Student: The target is a flavodoxin-like domain-containing protein from Methanomassiliicoccus sp., or possibly one domain of it: MKGMVAYDSVNGNTRQVAEAIAEVLKDGGLDVEIFSVKDRAPAEVTGDVLFIGSPTRGGKMTKPTKVFVEGLNAEVWRGKEVIAFDTLGPLSKDAERRRKQLESIDVGKNAATTIRNAGEERGINFHPQLLHFAVVGMWGPLADDALDKAREVAREIMVGLRKP

The starting design is an 83-residue minibinder: MRELAERVARRVLEILSEKYDREEVLDAFDPDLPGGEENLEELRELFAKVLFEEQGRGDLSEEEIEEFAERSAERFLRRLRAR

Here is the predicted structure of the unmutated complex.
């Protein structure tokens, strides 16, 4: 089984998440390739499972990520497991503010949602769970528990891949 | 002080433009989005840093720099939103 982990990253935070996901897949016995969306032609990307990740910028994916998703070969990826993830800022400690922030995620102001939407317009079905990992401020770093959460979610998804 | 404020704002915009498109800048500092509060604080800190660099041997106290940075960040965002 071949696992692909595609990412875009500005400050290294999304790359770290992608690396943690790739490590879990490798430990689970997959043949894994991890790459920046800037370094691989999307039409040539093949495999059995694909993770696509971007930092959230202005409530959406980065432009290089958009180009990559829009160039994927839909015949290759239709019917295969494709998972979107992003990095985004932390939730507020203030309950009212936190509620508004959670609503923003639900209405799609994040990179993972925009990745899924662009891929679905091309006929690619995405895993129903969108993955969000927290960064601290504009420059990073990742929140203290972000990589542990990424590893746990990747293990859960990998278990689902092996079920008949 | 108006000329200094203009130089500082121009430099801050240049710095932000390396990482964000204009529309992304507006959303980055929205406190109703995850991280928006932290990004606003970082914007104020960026204005303070750039002001300190641009004034050279200026007489502004730390408090005056912070007040300038806060007002400048507010005006910066208002002007961007008005376009």
């Amino acid at each position: 089984m071949k696992g692909m982990v595609a990412y875009d990253s500005v400050n290294g935070n999304t790359r770290q998440v992608a690396e943690a996901i790739a490590e879990v897949l490798k430990d689970g016995g997959l043949d894994v390739e991890i790459f920046s969306v800037k370094d691989r032609a999307p039409a040539e990307v093949t495999g059995d499972v694909l993770f696509i990740g971007s930092p959230t910028r202005g409530g959406k994916m980065t432009k290089p990520t958009k180009v990559f998703v829009e160039g994927l070969n839909a015949e290759v990826w239709r019917g295969k497991e494709v998972i979107a993830f992003d990095t985004l800022g932390p939730l507020s400690k203030d309950a009212e503010r936190r509620r508004k922030q959670l609503e923003s995620i639900d209405v799609g102001k994040n990179a993972a949602t925009t990745i899924r939407n662009a891929g679905e317009e091309r006929g690619i079905n995405f895993h129903p769970q969108l993955l969000h990992f927290a960064v601290v401020g504009m420059w990073g770093p990742l929140a203290d528990d972000a990589l542990d959460k990424a590893r746990e979610v990747a293990r859960e998804i990998m278990v689902g891949l092996r079920k008949p | 002080m108006r000329e200094l404020a203009e130089r500082v704002a121009r430099r801050v915009l240049e710095i932000l433009s390396e990482k964000y498109d204009r529309e992304e800048v507006l959303d980055a500092f929205d406190p109703d989005l995850p991280g928006g509060e932290e990004n606003l604080e970082e914007l104020r800190e960026l204005f303070a840093k750039v002001l300190f660099e641009e004034q050279g041997r200026g007489d502004l106290s730390e408090e005056e720099i912070e007040e300038f940075a806060e007002r400048s960040a507010e005006r910066f965002l208002r002007r961007l939103r008005a376009r």

How does it sit on the target?

Tutor: The structures and outcomes here are all computed, with no affinity measurements to support them. The binder lies across several target loops and a helix. Its K19 meets target V10, N11 and W139, while its Y20, E24 and D27 lie along target R57 and G58. The binder loop from P31 to G35 runs past target R97, K100 and Q101, with P34 nestled among target L88, G89, L91, Q101 and I105. Binder Y20, F29, N39 and E42 gather around target M138. This design is our first reference, the best so far, on which substitutions are made and against which they are judged.

Student: What happens in the first round, with L33Y and E42F?

Tutor: The pair comes out behind in the prediction. In the reference, binder L33 rests against target K109 and hydrogen-bonds through its backbone to target Q101, while binder E42 bonds to the backbone of target M138. Phenylalanine's side chain cannot make that bond, which may matter, but the variant has no reliable pose to check.

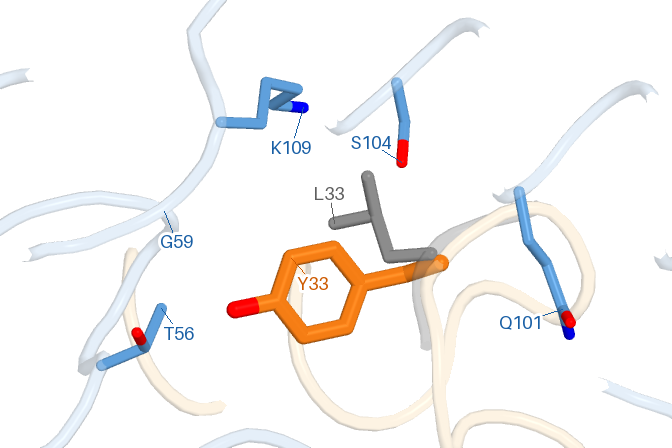
Binder L33Y beside target T56, G59, Q101, S104 and K109, with the old side chain gray, the new one orange and target residues blue. The close-ups each come from a single predicted structure, whose polar contacts are dashed; some don't hold up in repeat predictions, and the text doesn't count them.

Student: How about K19H with D21Y?

Tutor: Predicted binding is about the same. Binder H19 keeps contact with target N11 and W139 but leaves V10. Binder Y21 trades a salt bridge to target K63 for hydrogen bonds to target D8 and K38, plus nearby packing. Elsewhere, binder E37 loses its salt bridge to target R97, and binder N39 its bond to target M138. Gains and losses may cancel, and the reference stays.

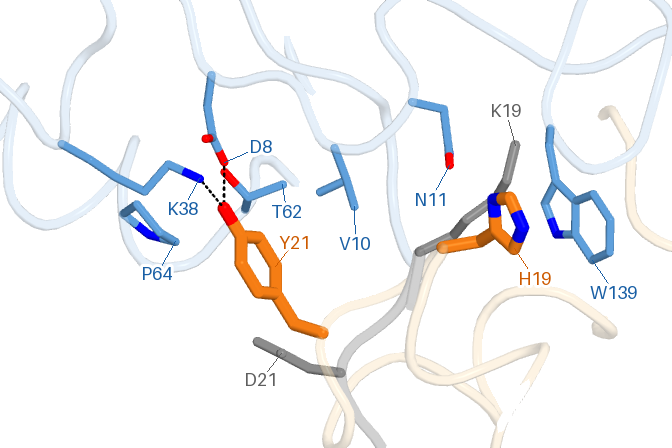
Binder K19H and D21Y near target D8, V10, N11, K38, T62, P64 and W139, with the old binder laid onto the new pose.

Student: And P31R with E42L?

Tutor: That scores below the reference. Binder P31 lies against target R97, so arginine could bring like charges together, and leucine at binder position 42 has no polar group for the backbone of target M138. Both are inferences, since the variant's placement is uncertain.

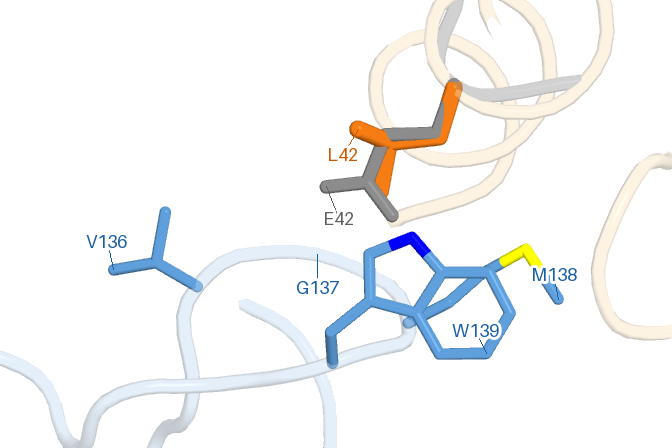
Binder E42L on the reference pose, beside target V136, G137, M138 and W139.

Student: What do D27H, D32T and L33S do?

Tutor: They are expected to reduce affinity. In the reference, binder D27 touches target G58, and binder D32 pairs with target R97. Threonine removes that charge, and serine offers less surface to target K109 than leucine does. No trustworthy pose emerges to show which matters.

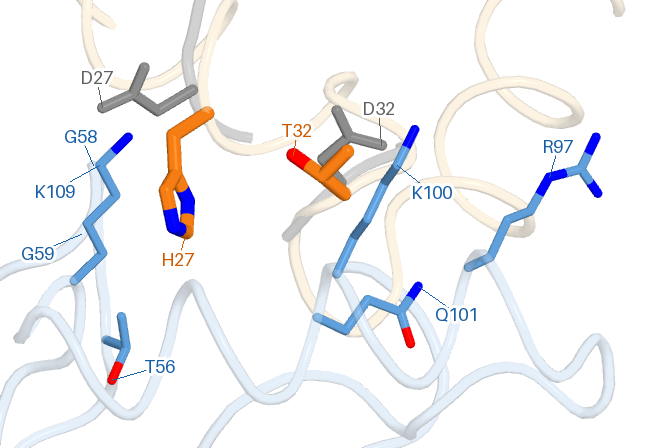
Binder D32T and D27H with target T56, G58, G59, R97, K100, Q101 and K109.

Student: What if F29Y and P31Y bring in tyrosines?

Tutor: Predicted binding is weaker. Binder F29 gains a hydroxyl where it meets the nonpolar target M138. Replacing binder P31, beside target R97, removes a ring that restricts the backbone and may hold the loop in shape. The model cannot place this variant with confidence.

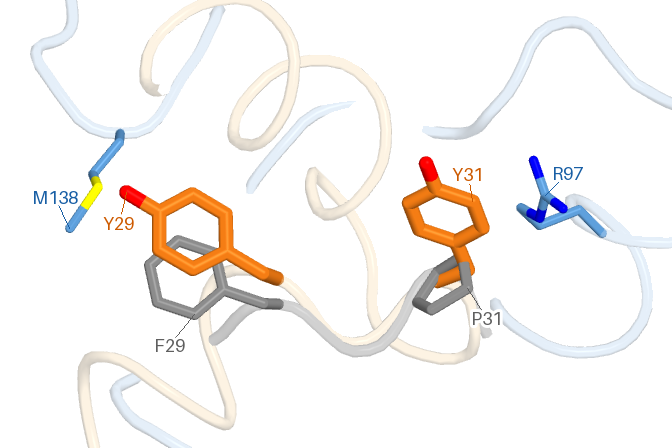
Binder P31Y and F29Y near target R97 and M138.

Student: Take P31W and P34H next.

Tutor: They are predicted to destabilize the complex. Both loop prolines go, including binder P34, which fits against target L88, L91 and I105. A larger, polar histidine may suit that hydrophobic spot poorly, although no dependable pose confirms it.

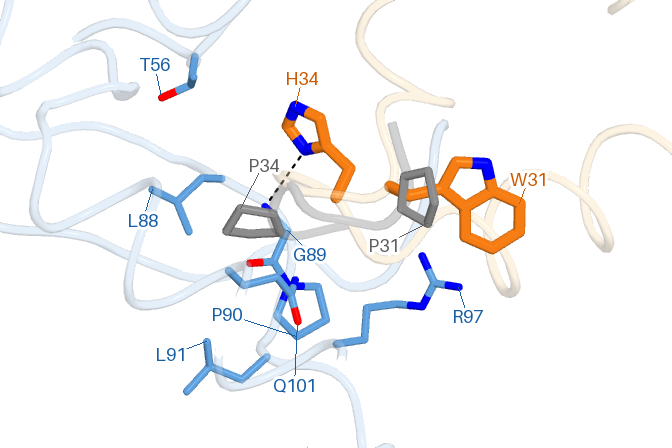
Binder P34H and P31W among target T56, L88, G89, P90, L91, R97 and Q101.

Student: How do L33N and E42R fare?

Tutor: They fall behind in the prediction, with the binding mode unresolved. Asparagine puts a polar group where binder L33 leans on target K109. Arginine reverses the charge at binder position 42 and may be too long to sit beside target G137 and M138.

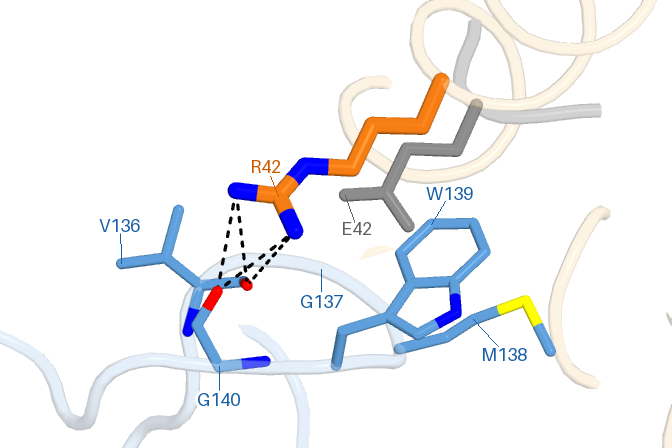
Binder E42R beside target V136, G137, M138, W139 and G140.

Student: What about K19M, D27W and G35H?

Tutor: Expected affinity drops. Methionine lacks the amino group with which binder K19 can bond to target N11, and tryptophan adds bulk beside target G58. Binder G35 bonds backbone to backbone with target P90, a close approach that a side chain might disturb. Without a settled pose, none can be singled out.

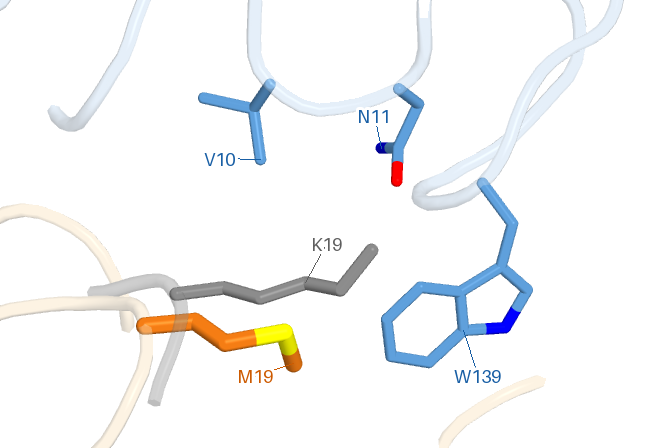
Binder K19M on the reference pose, near target V10, N11 and W139.

Student: And F29P, E37Q and R57Y, that being the binder's own R57?

Tutor: The combination scores below the reference. Proline takes binder F29's aromatic ring away from target M138 and may distort helix 2. Glutamine cannot keep binder E37's salt bridge to target R97. Binder R57 has no lasting target contact to lose. The variant's pose is too uncertain to say more.

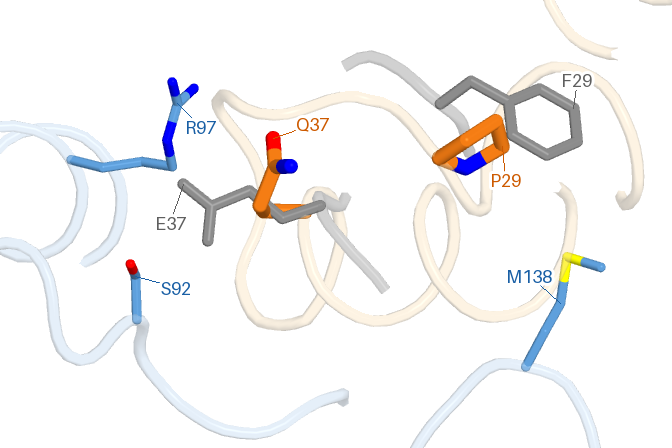
Binder E37Q and F29P with target S92, R97 and M138.

Student: What comes of P31F, D32L and E37A?

Tutor: Predicted binding is far weaker, and no convincing pose forms. In the reference, binder P31 lies against target R97, and binder D32 and E37 both form salt bridges with it. Removing the proline and both acids together plausibly leaves that arginine poorly matched.

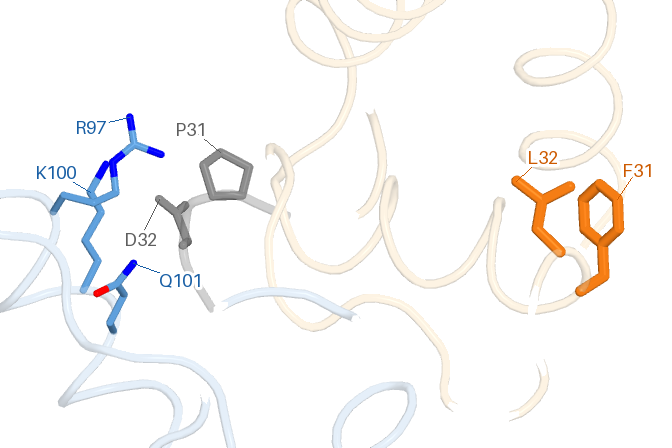
Binder P31F and D32L on the reference pose, near target R97, K100 and Q101.

Student: How about E24F with E42V?

Tutor: These are predicted to destabilize the complex. Binder E24 loses its negative charge beside target R57, and valine at binder position 42 has no side-chain hydrogen bond to offer target M138. Either could contribute, but the new contacts cannot be read reliably.

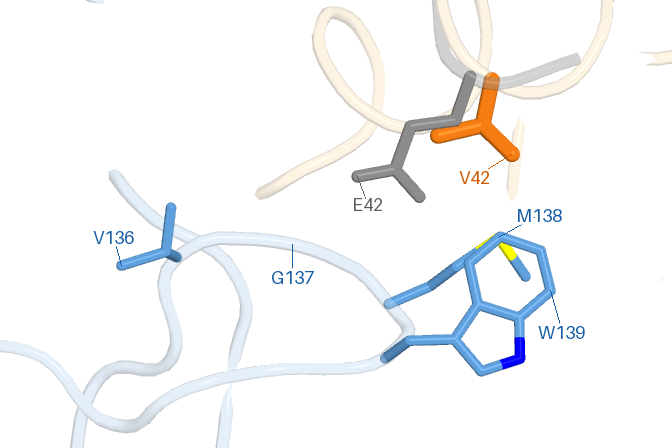
Binder E42V beside target V136, G137, M138 and W139.

Student: What do K19Q and D27Y do?

Tutor: They come out far ahead in the prediction and become the reference. Binder D27 touches only target G58, whereas Y27 spreads over T56, G58 and G59 and hydrogen-bonds to the backbone of target K109. Glycines leave their backbone exposed, which may suit a flat ring. Binder Q19 exchanges lysine's contacts for a hydrogen bond to target W139 and a backbone bond to target R57. The pair shares the credit, and the gain comes despite binder D21 losing its salt bridge to target K63.

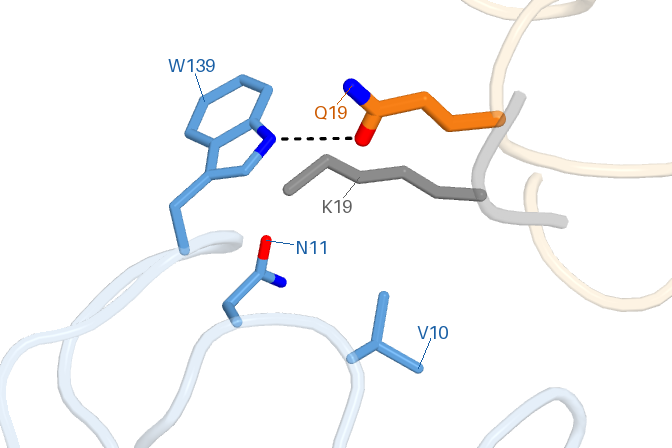
Binder K19Q near target V10, N11 and W139.

Student: From that reference, what about E24T and P31S?

Tutor: They are expected to reduce affinity sharply. Binder E24 now has a salt bridge to target R57, which threonine cannot make. Binder P31 bonds through its backbone to target R97 and Q101, and serine may loosen that arrangement. The variant has no clear pose to test either idea.

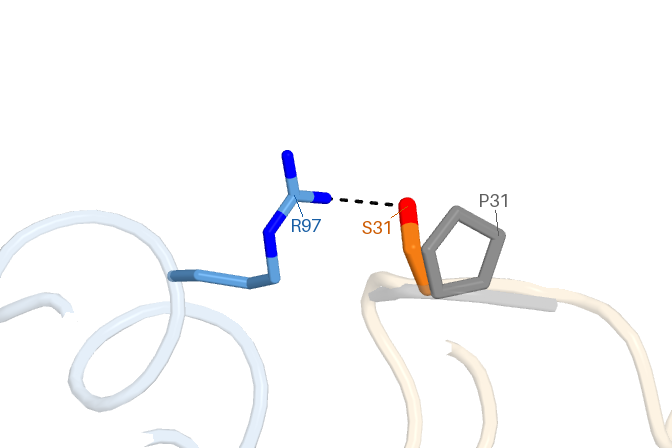
Binder P31S beside target R97.

Student: And Y20L with E37M?

Tutor: That scores below the reference. Binder Y20 touches both target R57 and M138, but leucine reaches only R57. Binder M37 still lies against target R97, without glutamate's hydrogen bond to target S92. These losses seem to outweigh gains elsewhere, including a bond from binder Q19 to target N11.

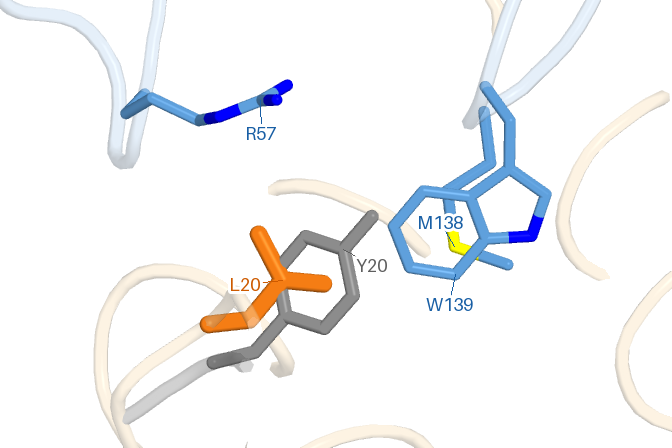
Binder Y20L with target R57, M138 and W139.

Student: What happens with E23D, L33A and E37I?

Tutor: Predicted binding is weaker. Shortening binder E23 loses its salt bridge to target K60 and leaves it just grazing target G58. Binder I37 stays against target R97 but drops the bond to target S92. Binder A33 keeps its backbone bond to target Q101, so the lost polar contacts are a plausible cause.

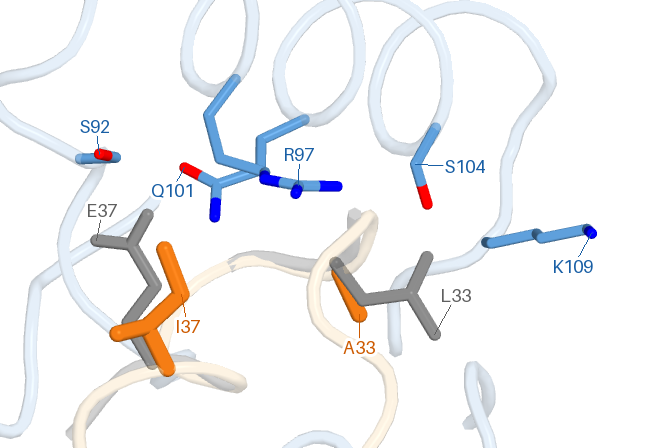
Binder E37I and L33A with target S92, R97, Q101, S104 and K109.

Student: How do F29L, L33F and E42S fare?

Tutor: They are expected to enhance affinity, and all are carried forward. Binder F33 keeps the backbone bond to target Q101 and adds packing against target S104 and K109. Binder S42 still bonds to the backbone of target M138 and now packs against that residue too, so a small polar side chain seems sufficient. Binder L29 scarcely reaches M138, but binder L16 now meets target M138 and W139. Binder E23 and E24 lose their salt bridges. Tyrosine at binder position 33 fares differently in the first round, but with another partner substitution, so its hydroxyl cannot be blamed.

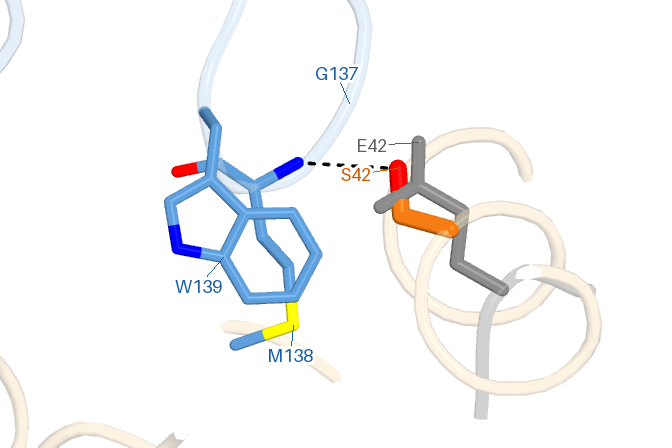
Binder E42S beside target G137, M138 and W139.

Student: What about L16A and P34E?

Tutor: They land far behind in the prediction, without a credible pose. Alanine shortens binder L16, which reaches target M138 and W139. Glutamate puts a charge where binder P34 sits against target L88 and I105. Both probably cost nonpolar packing.

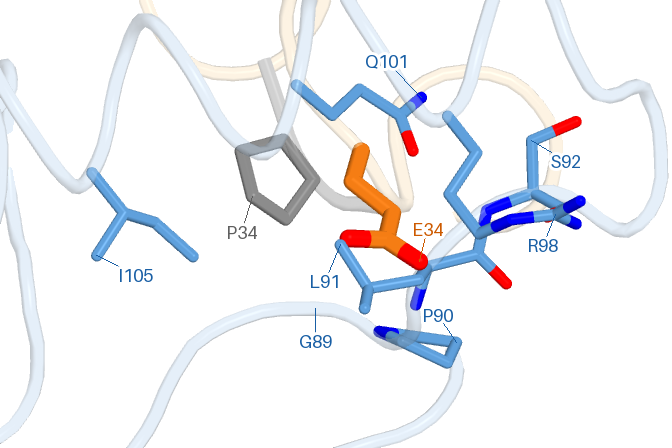
Binder P34E on the reference pose, among target G89, P90, L91, S92, R98, Q101 and I105.

Student: And Y20W with L29V?

Tutor: The pair is predicted to stabilize the complex and becomes the reference. Binder W20 still packs against target R57 and M138, though without tyrosine's bond to the M138 backbone, and binder V29 has no persistent target contact. Binder E24 regains its salt bridge to target R57, while binder L16 loses touch with target M138 and binder Q19 loses a bond to target R57. The broader ring may help, but the contacts do not clearly explain the gain.

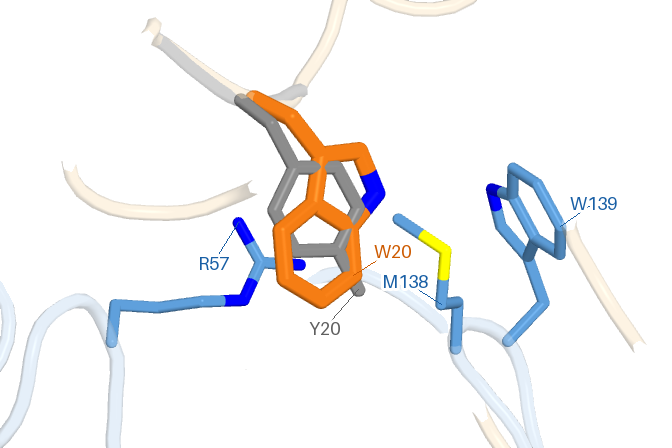
Binder Y20W with target R57, M138 and W139.

Student: Which design is best overall?

Tutor: This latest reference, which scores far above the start and has a confidently predicted interface. It carries K19Q, Y20W, D27Y, F29V, L33F and E42S: MRELAERVARRVLEILSEQWDREEVLYAVDPDFPGGEENLESLRELFAKVLFEEQGRGDLSEEEIEEFAERSAERFLRRLRAR

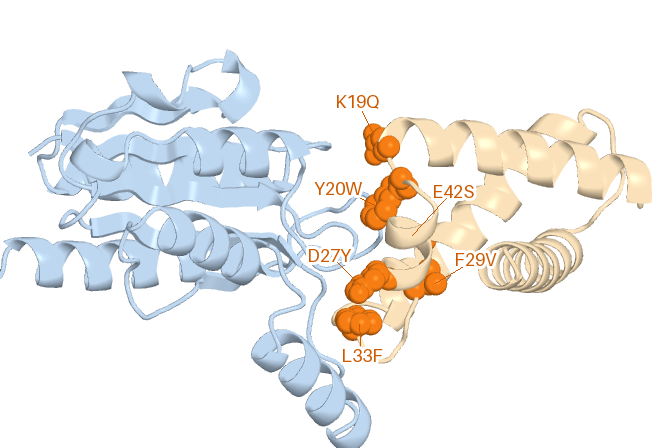
The whole final complex, with the target pale blue, the binder pale orange and side chains that differ from the start as orange spheres.

Student: So what does this target want from a binder?

Tutor: The predictions favor aromatic rings at binder position 20, against target R57 and M138, at 27, over target G58 and G59, and at 33, where phenylalanine meets target S104 and K109. Around target N11, M138 and W139, they favor neutral hydrogen-bonding side chains, binder Q19, N39 and S42, with binder L16 and L46 packing on W139. They also favor keeping binder E24 opposite target R57, and the loop in which binder P31 and F33 bond to target Q101, P34 fills the spot by target L88 and I105, and G35 bonds to target P90. Binder position 29 need not touch the target.

The predictions disfavor replacing either loop proline, stripping the acids near target R97, and putting a hydrophobic residue or arginine at binder position 42. Since every round combines substitutions, these preferences are inferred from patterns, and no single substitution's effect is isolated.